# Substitutions in a minibinder against a Roseobacter N-acetyltransferase

This site on a Roseobacter N-acetyltransferase poses a problem of mixed chemistry. A binder has to cover loops bearing proline, glycine and leucine while accommodating nearby charges of both signs.

Target sequence: MSFRISRADVHEPDVATLLDRHFALMRAQSPPESCHVLPKDELSHPDITLYALREDDVLLAIGAIRDFGPWGEVKSMHTAKEARGRGAARALLDALIASAAAKGMQHLSLETGSGPEHMASRRLYASAGFADCPPFGNYTYDPLSHFMTRAI

Starting minibinder, 65 residues: NPEDDDLTEAEKRQWRAMIRGIIAQFPELRRLYRRLRRKGASLFRISMAMQRAYRLKKAGAYVPD

In silico complex, binder last:
Amino acid sequence: MSFRISRADVHEPDVATLLDRHFALMRAQSPPESCHVLPKDELSHPDITLYALREDDVLLAIGAIRDFGPWGEVKSMHTAKEARGRGAARALLDALIASAAAKGMQHLSLETGSGPEHMASRRLYASAGFADCPPFGNYTYDPLSHFMTRAI
Amino acid sequence: NPEDDDLTEAEKRQWRAMIRGIIAQFPELRRLYRRLRRKGASLFRISMAMQRAYRLKKAGAYVPD
């Protein structure tokens, strides 16, 4: 099994399709004011690096890092349904952590959902060394938001 | 409840904290919580229902039973 991870562009057709599925899922789960998902044009911002994980040129997962200098935020983590259970999300997350370390970041933080539908995501992040933390950056308390952080 | 068997104690505490946060923000949702408890609903089902009710309250679409 050979995963290939590389920087991605929001305009690549397979990436754009998977991002559209991700956005639709996130919006269905939250009202607009509670939804923290980045739109495609914000994913093109210079401070954001988007990554794709592929196997045999088939896109399996996407994820991004927003660069805040001494720290970064993991954003837009999404695994294609047909790729679930194959370790793709963890392999991509490990690559994001390695990329953040190479850029000199001192920690990575993230926001995810606190409800049962996000339990698998929270367990994934915990397995990669993320621990619970208070809201960070411009986030404020929301009972449906769960915040995690990891030293690099 | 079998739906809760896979949960660690830390996960149960986290979902209970979510439910408390929801009720602190919308105290009228305590009635839904109490009703689900009386019905013997699992923590999983209570957490899903309370989360759904919270989203409806935020959207101005919640209809009490």

All structures and binding outcomes here come from computation, and none has been measured.

At the start, the binder's helix 1 runs from the target's helical M119, R122 and R123 across two target loops, around P116 and P143. Its helix 3 meets the same loops and reaches target Q29 and P31. Each variant is compared with the parent sequence, the best design so far.

## W15L/Q51E

With W15L/Q51E, predicted binding is much weaker. In the parent, binder W15 hydrogen-bonds to the target S114 backbone and lies against P116 and M119, while binder Q51 hydrogen-bonds to target E117. Leucine cannot donate the first bond, and glutamate could repel E117. The variant has no reliable pose, so neither explanation can be checked.

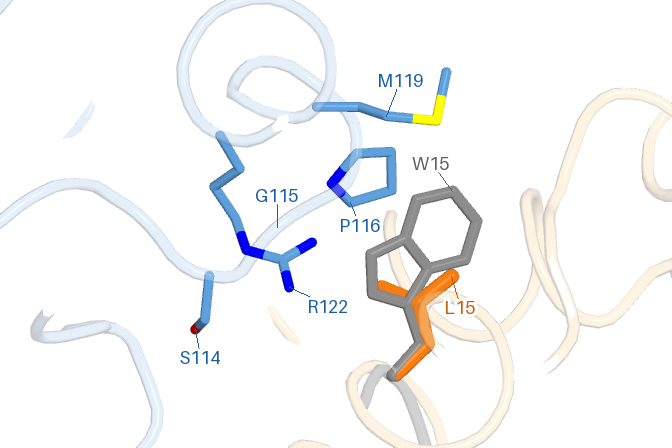
W15L overlaid on the parent's pose near target S114, P116 and M119, with the old side chain gray, the new one orange and target residues blue. Only one of the repeated predictions is pictured each time, with dashes for its possible hydrogen bonds; a bond that most other predictions lack is treated as absent in the text.

## D6Q/Q51F

D6Q/Q51F is predicted to destabilize the complex severely. Binder D6, in a loop, bonds to target R123 through its backbone, which glutamine could also do. Phenylalanine at 51 replaces the amide facing target E117 with a bulky nonpolar ring. That may be the costlier change, but the model cannot place this variant with confidence.

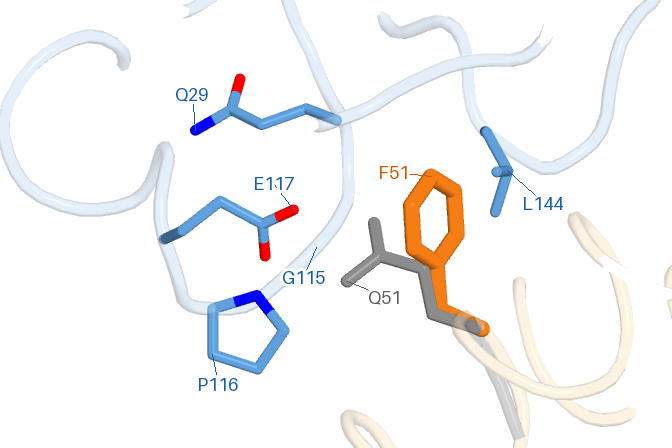
Q51F superimposed on the parent's pose beside target E117 and L144.

## E11R/M18I

Computed binding goes down sharply for E11R/M18I, and no dependable pose emerges. Binder E11 forms a salt bridge with target R123, so arginine would turn attraction into repulsion. Binder M18 rests on target S114, G115 and L144, where branched isoleucine may fit less well than flexible methionine.

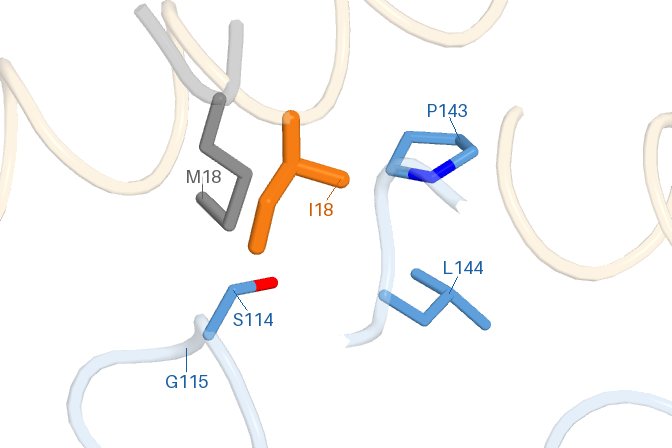
M18I with target S114, G115, P143 and L144.

## Q51A/R55Y

Q51A/R55Y is predicted to be highly damaging. Both original binder residues engage target E117, Q51 by a hydrogen bond and R55 by a salt bridge. R55 also bonds to the target Q29 backbone and touches P31 and L144. The pair may leave E117 short of polar partners, although the new arrangement is uncertain.

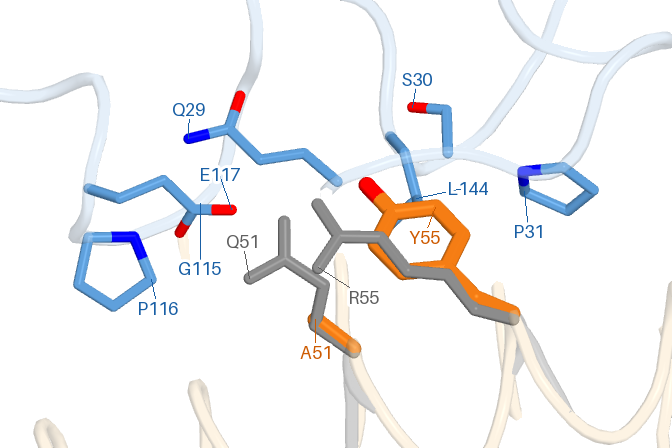
Q51A/R55Y laid onto the parent's pose near target Q29, P31, E117 and L144.

## M18R/R55Y

Predicted binding is far weaker with M18R/R55Y, again without a trustworthy pose. Arginine at 18 would bring a charge against target G115 and L144, a patch that offers it little compensation. Tyrosine at 55 is present in both this loss and the previous one, but never alone.

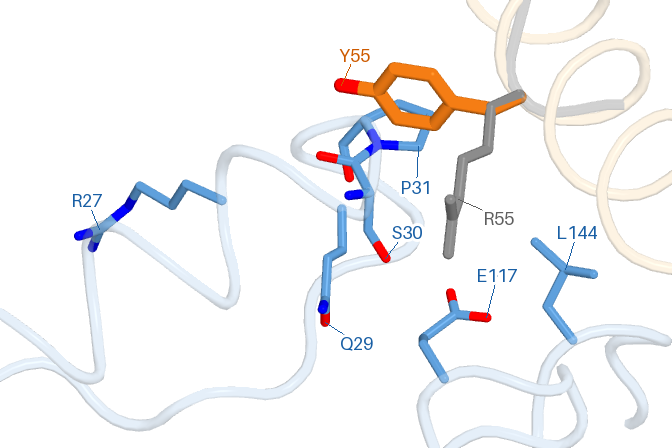
R55Y overlaid on the parent's pose near target Q29, P31 and E117.

## E11Y/W15F

For E11Y/W15F, computed binding goes down. Binder Y11 trades the salt bridge to target R123 for a hydrogen bond to the M119 backbone and packing on M119 and R122. Binder F15 covers target G115, P116 and M119 but lacks tryptophan's bond to S114. Binder D6 also loses its hold on R123, so the added packing may not repay the release of that arginine.

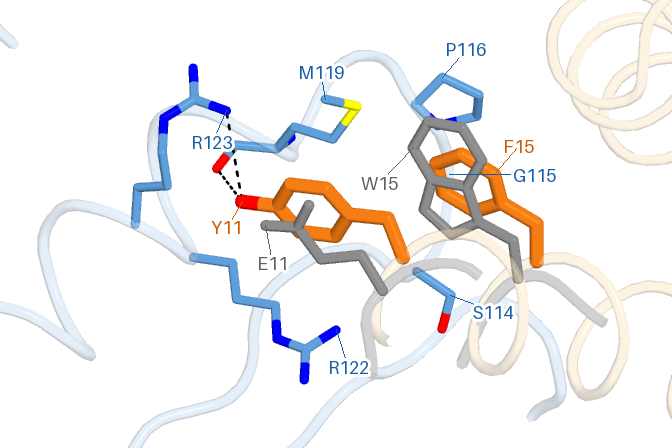
E11Y/W15F among target S114, P116, M119, R122 and R123.

## F44L/Q51R

F44L/Q51R is predicted to destabilize the complex greatly. Binder L44 stays on target P116, while R51 gains a salt bridge to target E117 and a bond to the Q29 backbone. Binder K58 also pairs with target E33. However, binder Q14 loses its bond to the target S114 backbone and M18 leaves target L144. The gains on helix 3 may come at the expense of helix 1's fit.

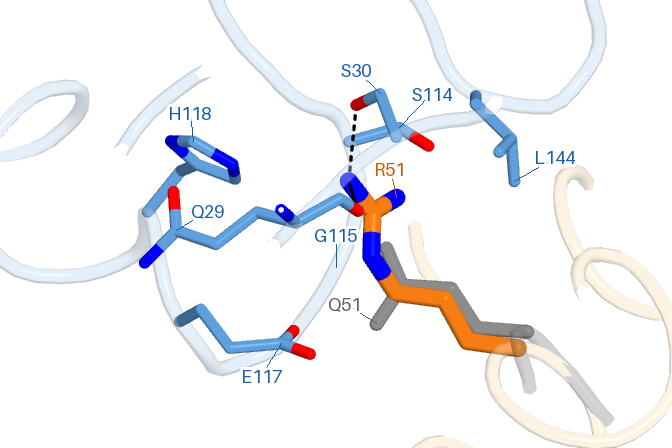
Q51R with target Q29, E117 and L144.

## E11L/Y54F

E11L/Y54F is predicted to be very damaging and yields no credible pose. Leucine at 11 cannot pair with target R123. Phenylalanine keeps the ring that binder Y54 sets against target P143 and L144, removing only the hydroxyl. The lost charge is the more obvious suspect, though the effects are not separated.

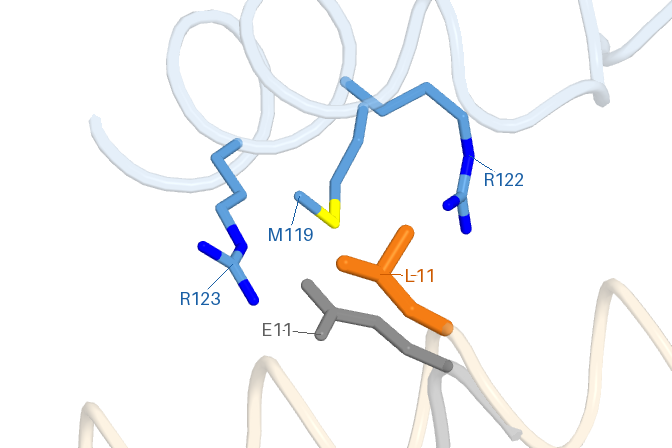
E11L superimposed on the parent's pose beside target M119, R122 and R123.

## G21S/Q25R

Computed binding goes down steeply with G21S/Q25R. Both original helix 1 residues only graze target P143. Binder S21 now packs against it, while R25 finds no lasting partner. Serine might crowd a close approach that glycine allows, but the contacts do not explain so large a loss.

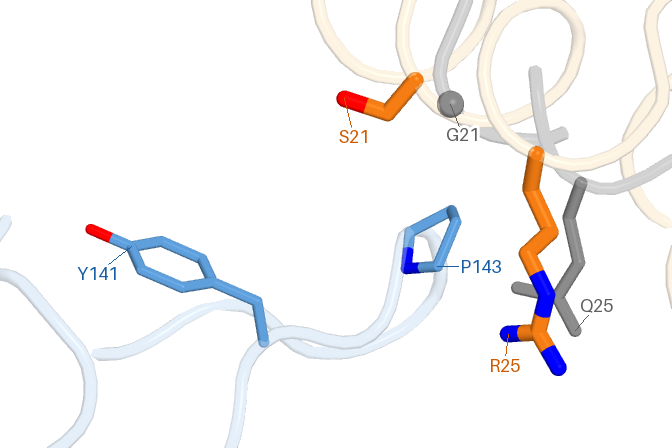
G21S/Q25R near target Y141 and P143.

## D6G/W15L

With D6G/W15L, predicted binding is stronger, and this variant becomes the parent sequence. Binder G6 keeps the backbone bond to target R123. Binder L15 packs against target G115, P116 and M119, while positions 14 and 15 both give up their bonds to the S114 backbone. Those bonds appear dispensable here. A compact leucine may suit the nonpolar patch, or glycine may relax the binder's loop. The earlier loss with W15L/Q51E evidently depends on more than leucine alone.

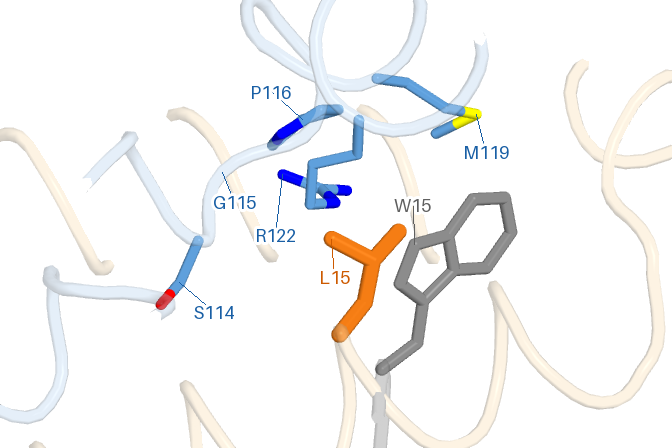
W15L with target S114, G115, P116 and M119.

## E11D/F44I

E11D/F44I is predicted to stabilize the complex, and both substitutions join the parent sequence. Binder D11 preserves the salt bridge to target R123 and the packing on M119, using a shorter side chain. Binder I44 only brushes target P116, which phenylalanine packed against. Aspartate may hold the charge pair with less freedom to lose, but the contacts do not show which change helps.

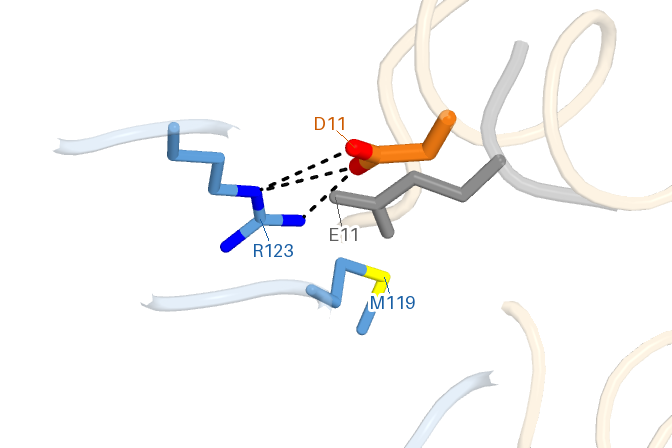
E11D beside target M119 and R123.

## M48R/Q51E

M48R/Q51E is predicted to be tolerated, with about the same outcome as the parent, and is not adopted. Binder E51 keeps its contact with target L144 but puts a negative charge near E117. Binder R48 exchanges methionine's packing on target P116 for a salt bridge to E117, while binder R55 loses its own. The new arginine plausibly offsets the repulsion.

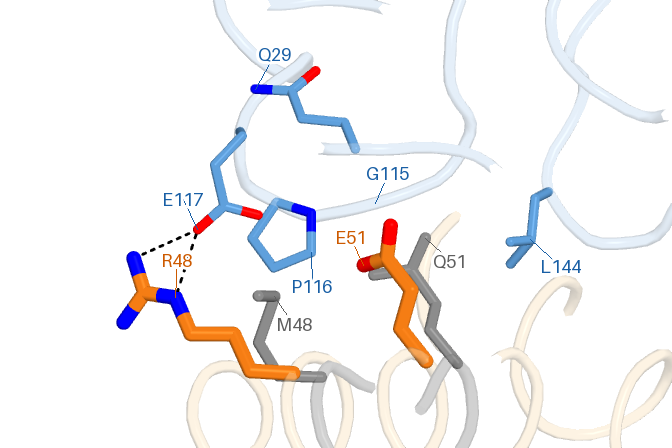
M48R/Q51E around target P116, E117 and L144.

## T8V/Y54K

Predicted binding is much weaker for T8V/Y54K, whose placement is unresolved. Binder T8, in a loop, has only marginal contact with target R123. Lysine at 54 replaces the ring covering target P143 and L144 with a flexible, charged chain, which probably matches that nonpolar surface poorly.

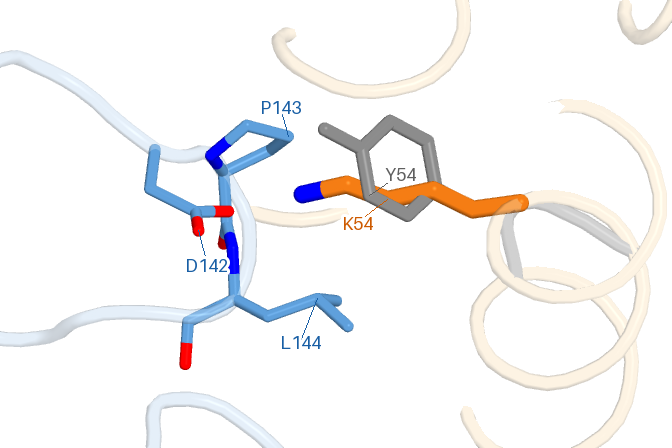
Y54K laid onto the parent's pose near target D142, P143 and L144.

## Q51M/Y54N

Q51M/Y54N is predicted to destabilize the complex strongly. Binder M51 packs on target G115 and L144 but has no hydrogen bond to E117, and the small N54 scarcely reaches target P143 and L144. Binder M18 loses target G115. A new salt bridge from binder K58 to target D142 apparently cannot make up for these losses.

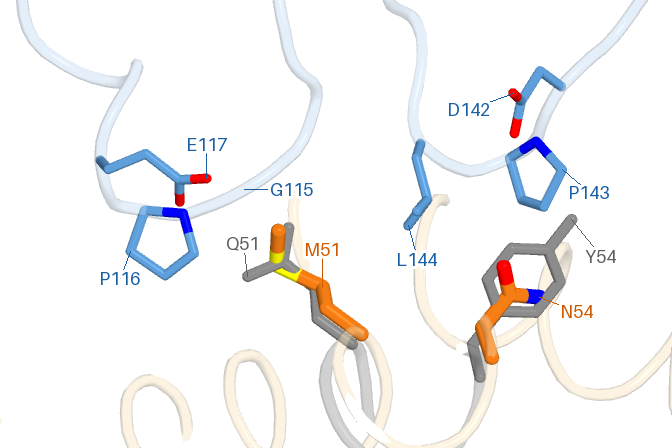
Q51M/Y54N with target G115, E117, P143 and L144.

## Q14F/Y54F

Computed binding goes down with Q14F/Y54F. Binder F14 lies against target S114, R122 and H146 but forfeits glutamine's hydrogen bond to R122. Binder F54 keeps tyrosine's packing partners, while M18 slips off target G115. This points toward position 14, although Y54F is also part of an earlier loss and may contribute.

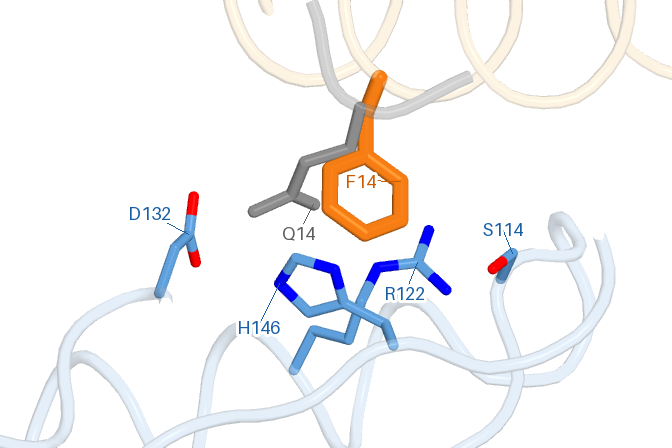
Q14F among target S114, R122, D132 and H146.

## I44N/Q51Y

I44N/Q51Y is predicted to be severely damaging. Binder N44 remains peripheral. Binder Y51 gives up the bond to target E117, bonding instead to the Q29 backbone and packing on Q29, G115 and L144. Binder R55 loses its salt bridge to E117. As with R51, binder K58 reaches target E33 while M18 leaves L144, suggesting that a large residue at 51 shifts the whole interface.

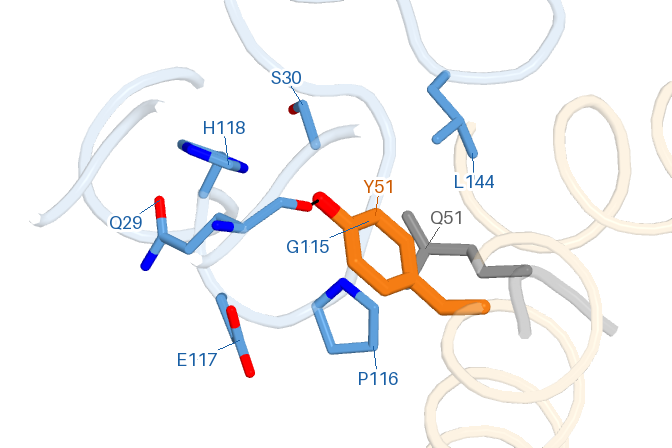
Q51Y with target Q29, G115, E117 and L144.

## I44Q/R55A

Predicted binding is essentially unchanged with I44Q/R55A, and the parent is retained. Binder Q44 only skims the target. Binder A55 still touches target P31 but loses L144 and the salt bridge to E117. New packing by binder Q14, Y54 and K58, on target R122, P31 and E33 respectively, may compensate. The salt bridge appears optional here, so the earlier R55Y losses may reflect tyrosine's bulk or the accompanying substitutions.

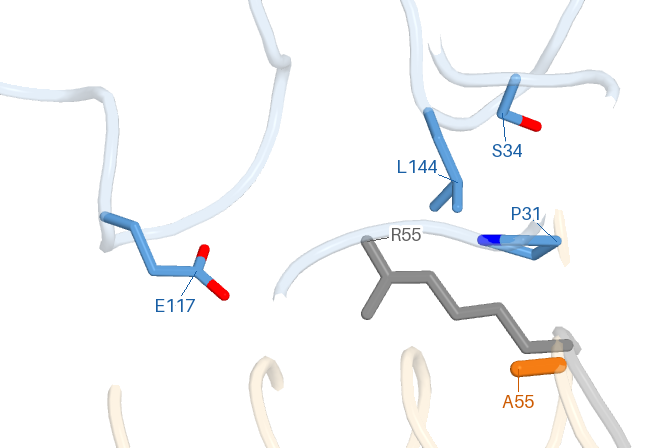
R55A near target P31, E117 and L144.

## What the target wants from a binder

The best design overall carries D6G/E11D/W15L/F44I. Its modelled interface is confident, and its predicted binding is much stronger than that of the starting design.

Final sequence: NPEDDGLTEADKRQLRAMIRGIIAQFPELRRLYRRLRRKGASLIRISMAMQRAYRLKKAGAYVPD

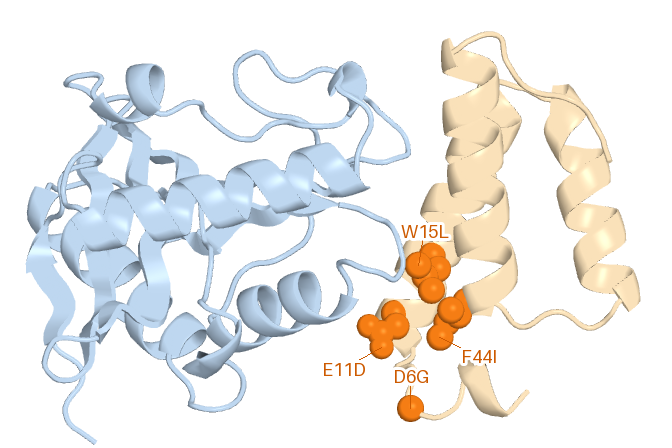
The final complex, with the target pale blue, the binder pale orange and side chains that differ from the start as orange spheres.

Because substitutions come in pairs, preferences at single positions are inferences. The predictions favor an acidic residue at binder position 11, opposite target R123, supported by a backbone hydrogen bond from position 6. Beside it, they favor glutamine at 14 as a partner for target R122.

For the nonpolar center, they favor leucine at binder position 15 over target G115 and P116, methionine at 18 across G115 and L144, and tyrosine at 54 on P143 and L144. Glutamine at 51 suits the boundary between target L144 and E117, while glutamate there is tolerated alongside arginine at 48. Binder positions 44 and 55 appear more forgiving.

The predictions argue against removing the acid at 11, putting a large ring or arginine at 51, or replacing the ring at 54 with a polar chain. Extra salt bridges at the rim do not rescue variants that disturb the central packing.